# Designing a minibinder for a DUF6292 domain-containing protein

The target is a DUF6292 domain-containing protein from Saccharomonospora.

Target sequence: MEWELGSADPVVRGLRNYVRNVVETLGLNGDSSFVQSEPLTLYLAVDGHLPDYPNRDVALLWDEQHGWAGALETGCGEDLIVVSYLGDDPLPKPEIVAAYTVALLRGESPGQPVPPEFPVAEVRRGLRWMARTPDLAGSVGGRRGGAGEPVVGVPAKAS

Starting binder: MSFAALKAELLRKSRELAKEEGIEDFEIEIQFSTDPENPNMYGVQLYRKDGTPLVQRFYEIQPQ

The predicted pose of the binder on its target:
Amino acid sequence: MEWELGSADPVVRGLRNYVRNVVETLGLNGDSSFVQSEPLTLYLAVDGHLPDYPNRDVALLWDEQHGWAGALETGCGEDLIVVSYLGDDPLPKPEIVAAYTVALLRGESPGQPVPPEFPVAEVRRGLRWMARTPDLAGSVGGRRGGAGEPVVGVPAKAS
Amino acid sequence: MSFAALKAELLRKSRELAKEEGIEDFEIEIQFSTDPENPNMYGVQLYRKDGTPLVQRFYEIQPQ
């Protein structure tokens, strides 16, 4: 069996470019995160704890259907427990992800409890654009489409 | 192995690979097997920040 080497898929490259900008904005290292190509997801370990769960690791999760979420590791080795979804935008500016993360760590209950549902084709189109513009990945929000065309479609605000 | 434990193990393997290769500043891509005969196999690909592929290695990560 032979694995496909590197990421020829521009969607995966776009996600790598995007998460790099998010990681930099959060002040984290590249070894705190990874991108997975199938299913298309990312995992980002963050420093800190939620006040109500001072002994559980915290992660940010992302997938193309639900966008960003904050999660806790369970102490019994079960799945991660999602505490909220960022909502509104599947590919928000990195500073929006950072503000969400800070609010989580302060116990402020940011985001929404119900997972949003994003149009996957639009999310992937945004990621393909970010593959071609790595320095701009996420800088104008996830509503900008590929190759300079704007993408329109903002979910209703949760709050 | 739980989802959280799998992710932690994949991060650990990625960091070990980077240390073996002398890589300090990298991004991680995880690839999973599409071969039903190898469902517990994972590919780790490390990239430089500019997107240059650096090293790839495959791991079998057993369920716990």

All structures and changes in binding described here are computed predictions, untested by experiment.

## 1. S33M and F58M

What happens when methionine replaces both the binder's loop residue S33 and its strand residue F58? The starting design has no reliable bound pose, so their contacts are unknown. The pair is predicted to be tolerated. The pose stays uncertain, and the start remains the running best.

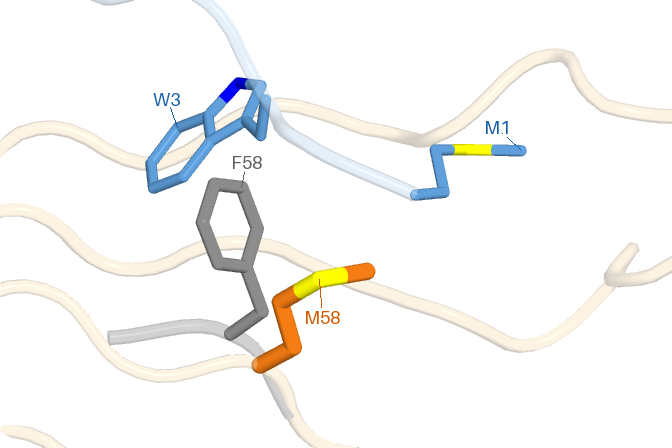
F58M near target M1 and W3, with the old side chain in gray, the new one in orange and target residues in blue. Only one of the repeated predictions is pictured each time, with dashes for its possible hydrogen bonds; the text follows the consensus of the predictions, so the two can differ.

## 2. I28T

How does polar threonine compare with I28, a residue of the binder's first strand with no established contacts? The calculation finds little difference, and I28 stays. This variant cannot be placed reliably on the target either.

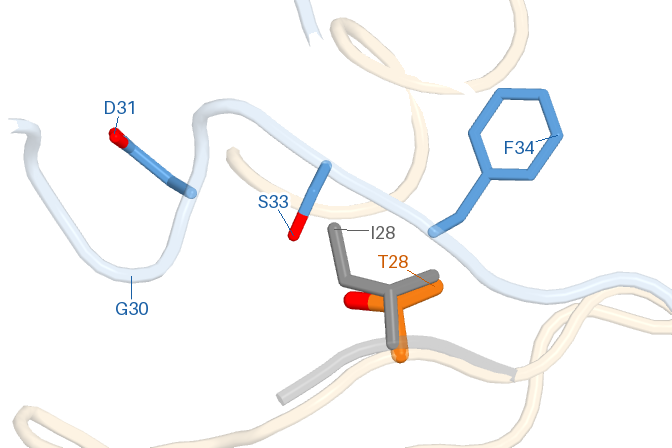
I28T with target G30, D31, S33 and F34.

## 3. F26R

What does a positive charge do in place of the binder's loop residue F26, whose partners are also unknown? F26R is predicted to be damaging and is dropped. No dependable pose explains why, though the position may prefer a hydrophobic side chain.

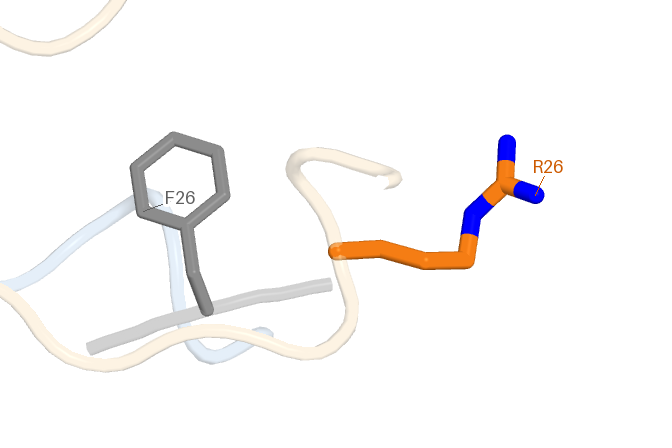
F26R, with the old binder laid onto the new pose.

## 4. Q45G

What follows from removing the side chain of Q45, in the second strand of the still unplaced binder? Q45G is predicted to be tolerated but is not kept. The binding mode remains unresolved.

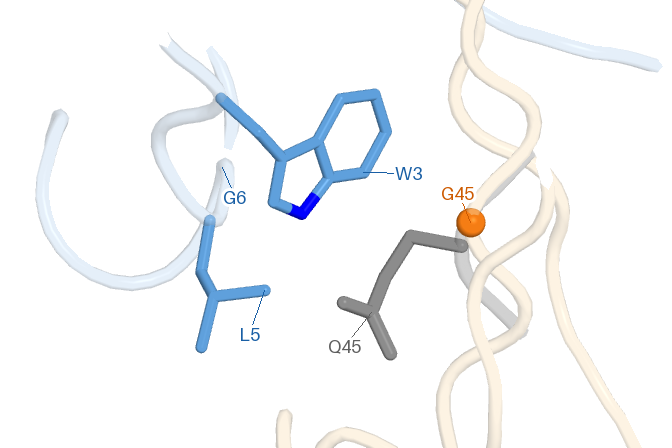
Q45G with target W3, L5 and G6.

## 5. I28L

Does it matter if the binder's I28, its contacts still undefined, becomes its isomer leucine? The calculation disfavors I28L, so isoleucine stays. There is no trustworthy pose to inspect, but isoleucine and the tolerated threonine both branch at the beta carbon, which may suit this strand better.

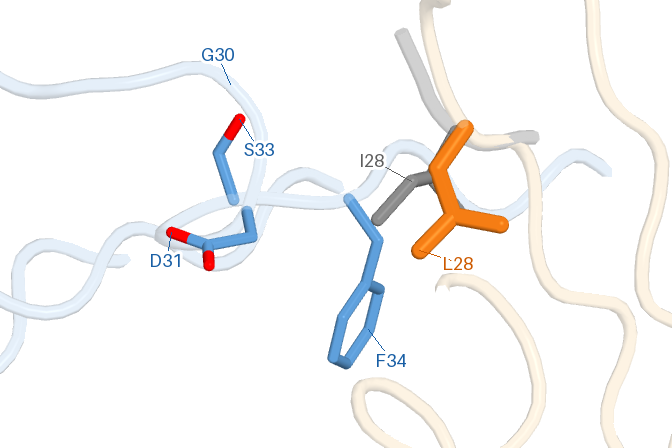
I28L with target G30, D31, S33 and F34.

## 6. K49Q

How does the binder respond when loop residue K49, with no known partner, loses its charge? K49Q is predicted to be tolerated. Q49 rests against target R20 and hydrogen-bonds to it through the binder backbone, but these contacts bring no clear advantage, and K49 stays.

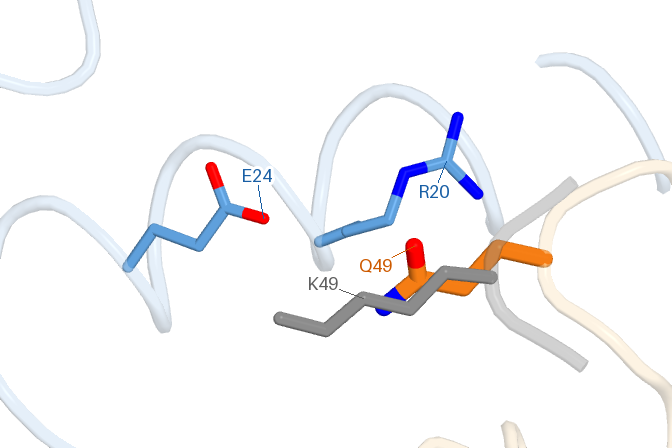
K49Q with target R20 and E24.

## 7. E27K and F58S

What if one binder strand reverses a charge at E27 while another loses the ring of F58? Neither residue has assignable contacts. The pair is predicted to be damaging and is discarded. The pose is again uncertain, and either replacement could be responsible.

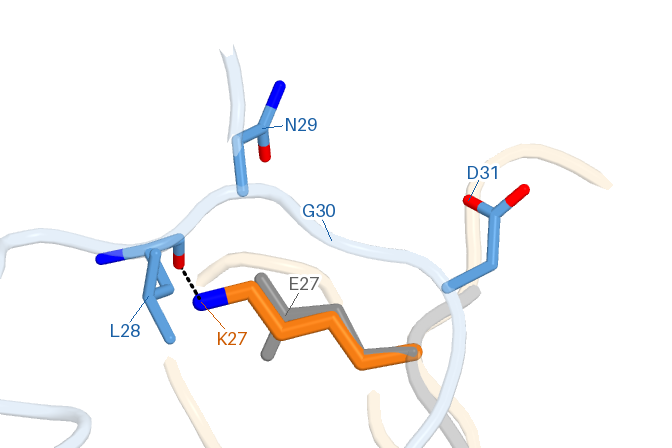
E27K with target L28, N29, G30 and D31, the old binder laid onto the new pose.

## 8. S2T and F26I

How do threonine and isoleucine fare at the binder's loop residues S2 and F26, both without known contacts? They are predicted to be tolerated, leaving the running best unchanged. No firm pose emerges, but the contrast with F26R fits a hydrophobic preference at position 26.

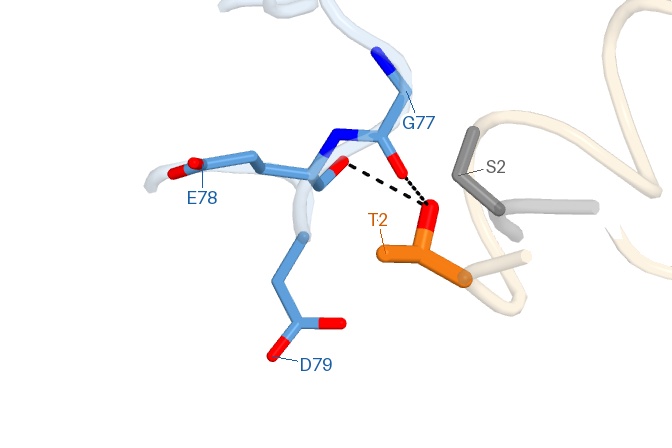
S2T with target G77, E78 and D79.

## 9. F3Q

What does polar glutamine do in place of F3, in the binder's first helix, where contacts are so far undetermined? F3Q is predicted to be advantageous and becomes the running best. Q3 lies against target D79 and forms a hydrogen bond to it from the binder backbone. A flexible polar side chain plausibly suits this acidic loop better than an aromatic ring.

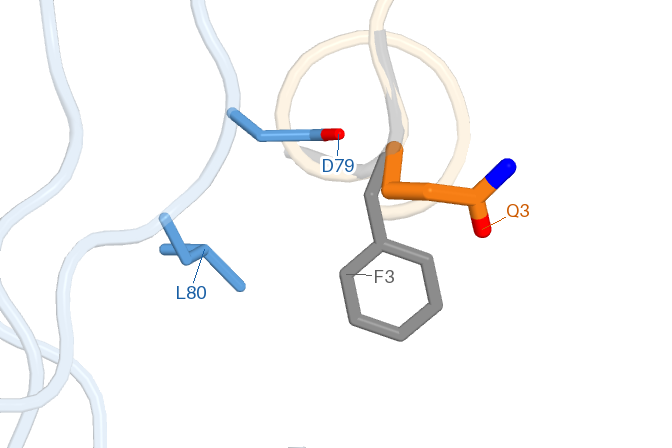
F3Q with target D79 and L80.

## 10. A8K

The binder's helix residue A8 makes no consistent contact with the target, so what changes with lysine there? The calculation favors A8K, which joins F3Q in the running best. K8 forms salt bridges with target D57 and E73. Its length and charge probably let it engage acidic groups beyond alanine's reach.

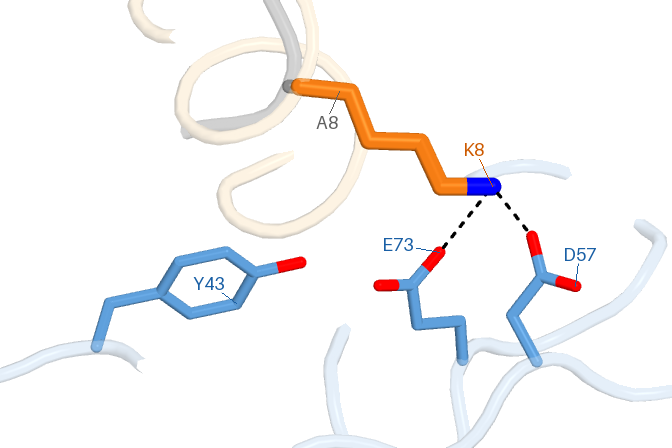
A8K with target Y43, D57 and E73.

## 11. L11I and R15K

On the binder helix, L11 nestles against target S32, S33, F34 and Y43, while R15 forms a salt bridge with target D31 and hydrogen-bonds to its backbone. What do two conservative replacements do here?

They are predicted to be damaging and are not kept. I11 loses target S33, and K15 retains the salt bridge without the backbone hydrogen bond. Some packing elsewhere also disappears, including binder K8 against target E73. Leucine's shape, arginine's extra hydrogen-bond donors or both may matter.

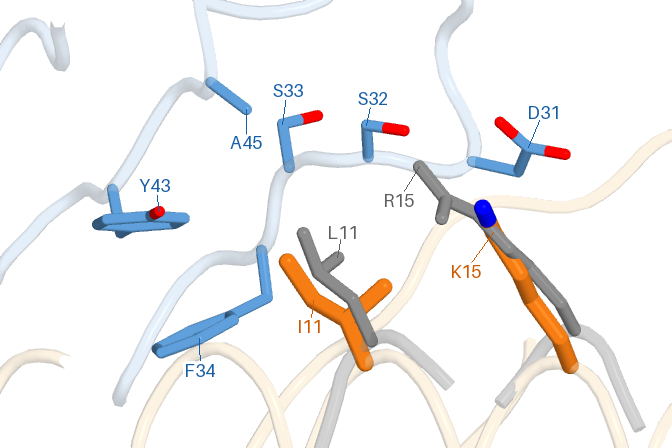
L11I and R15K with target D31, S32, S33, F34 and Y43.

## 12. K8H

How does histidine compare with the binder's K8, which pairs with target D57 and E73? K8H is predicted to be tolerated, and lysine stays. H8 trades the salt bridges for hydrogen bonds to target Y43 and E73, while several contacts elsewhere shift. A polar group that reaches E73 may therefore be enough.

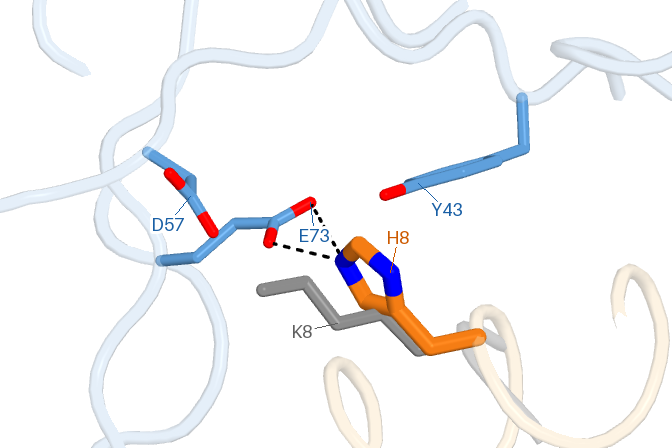
K8H with target Y43, D57 and E73.

## 13. L11Y and E29N

Binder L11 sits against target S32, S33, F34 and Y43, and binder E29 touches target V35 and forms a salt bridge with R16. What happens when the first becomes aromatic and the second neutral?

The calculation strongly disfavors this variant, and it is dropped. The binder no longer has a reliable pose. Tyrosine may crowd the helix interface, and asparagine cannot form the salt bridge, but their effects cannot be separated.

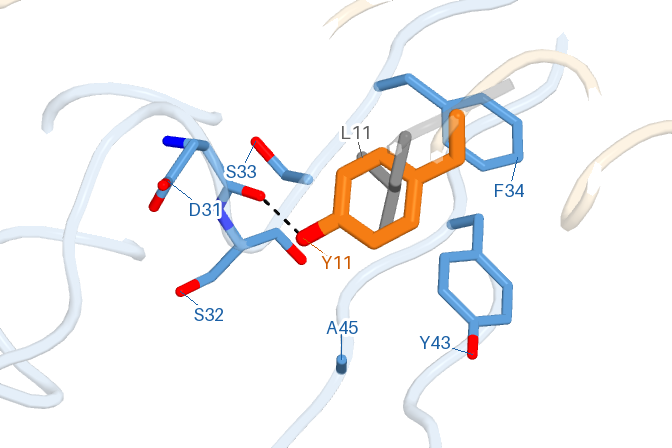
L11Y with target S32, S33, F34, Y43 and A45.

## 14. S2H and K7Y

Binder S2 hydrogen-bonds to the backbone of target G77 and E78, while binder K7 lies across target F34, Y43 and L80. What comes of putting rings at both positions?

The pair is predicted to be advantageous and enters the running best. Y7 touches the same residues as lysine did, whereas H2 only grazes G77 and E78. Binder Q3 gains contact with target L80, and binder M41 loses target W3. Tyrosine may match the hydrophobic patch better, although neither replacement is tested alone.

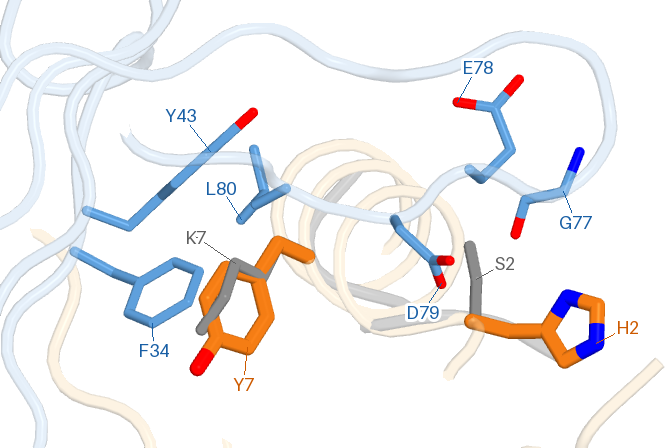
K7Y and S2H with target F34, Y43, G77, E78 and L80.

## 15. L10V and I30V

The binder's helix residue L10 and strand residue I30 both touch target F34, and I30 pairs backbone to backbone with target V35. What if both shrink to valine?

The calculation strongly favors the pair, and both are carried forward. The valines keep those contacts, and V30 adds target Q36. Binder Q31 now hydrogen-bonds to Q36 and binder E29 reaches target L5, although binder L11 and Y47 lose contacts with target F34 and S7, respectively. Smaller side chains may let the strand settle closer, but the credit belongs to the pair.

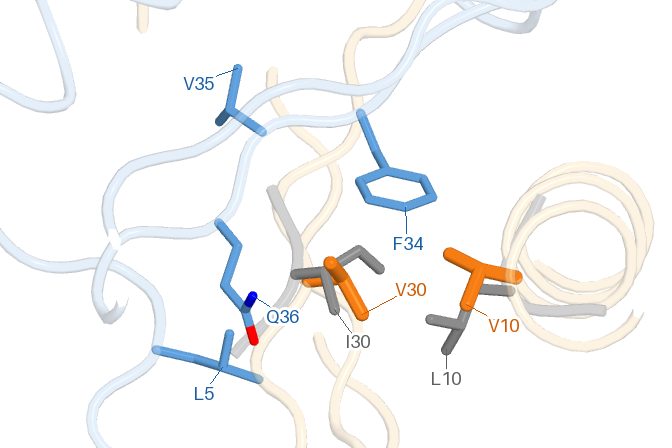
I30V and L10V with target L5, F34, V35 and Q36.

## 16. F32S and G43W

Binder F32 leans on target Q36 and hydrogen-bonds to it through its own backbone, while binder G43 just brushes target L5. What results from removing one ring and adding a larger one on the second strand?

The variant is predicted to be severely damaging and is rejected. W43 reaches target W3, but S32 scarcely meets Q36. Binder Q31 also loses Q36, and binder F58 loses target L5. The loosened hold on Q36 is a likely cause, whether it comes from the missing phenylalanine or from crowding by tryptophan.

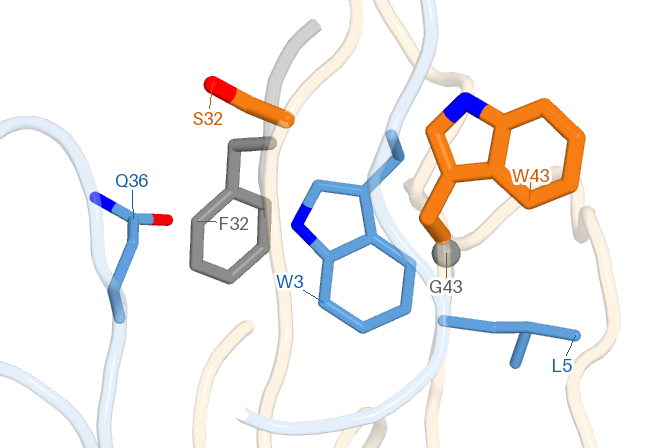
G43W and F32S with target W3, L5 and Q36.

## What this target wants from a binder

The overall best is variant 15, which carries S2H, F3Q, K7Y, A8K, L10V and I30V. The calculation favors it far above the start and models its interface with confidence.

Final binder: MHQAALYKEVLRKSRELAKEEGIEDFEIEVQFSTDPENPNMYGVQLYRKDGTPLVQRFYEIQPQ

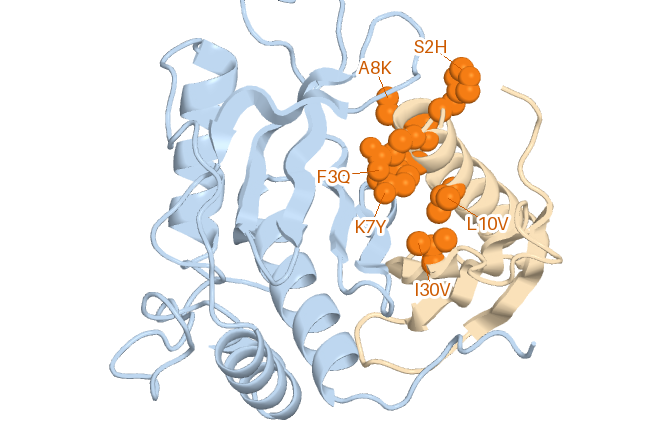
The final complex, with the target pale blue, the binder pale orange and side chains that differ from the start as orange spheres.

The predictions favor a binder that pairs a strand with the target backbone at V35, through binder positions 28 and 30, and lays a helix across target F34, Y43 and L80.

On the helix, they favor polar Q3 beside the target's acidic loop, and lysine or histidine at position 8 to reach target E73. Aromatic Y7 and compact V10, each favored as part of a pair, cover target F34. Binder L11 rests on target Y43, and binder R15 holds target D31.

On the binder's first strand, they favor beta-branched residues at 28 and 30, with acidic E29 facing target R16, and Q31 and F32 engaging target Q36.

The predictions argue against arginine at binder position 26 and leucine at 28. They also disfavor E27K with F58S, L11I with R15K and, most strongly, L11Y with E29N and F32S with G43W, two pairs that add bulk at one site while removing an interacting side chain at another.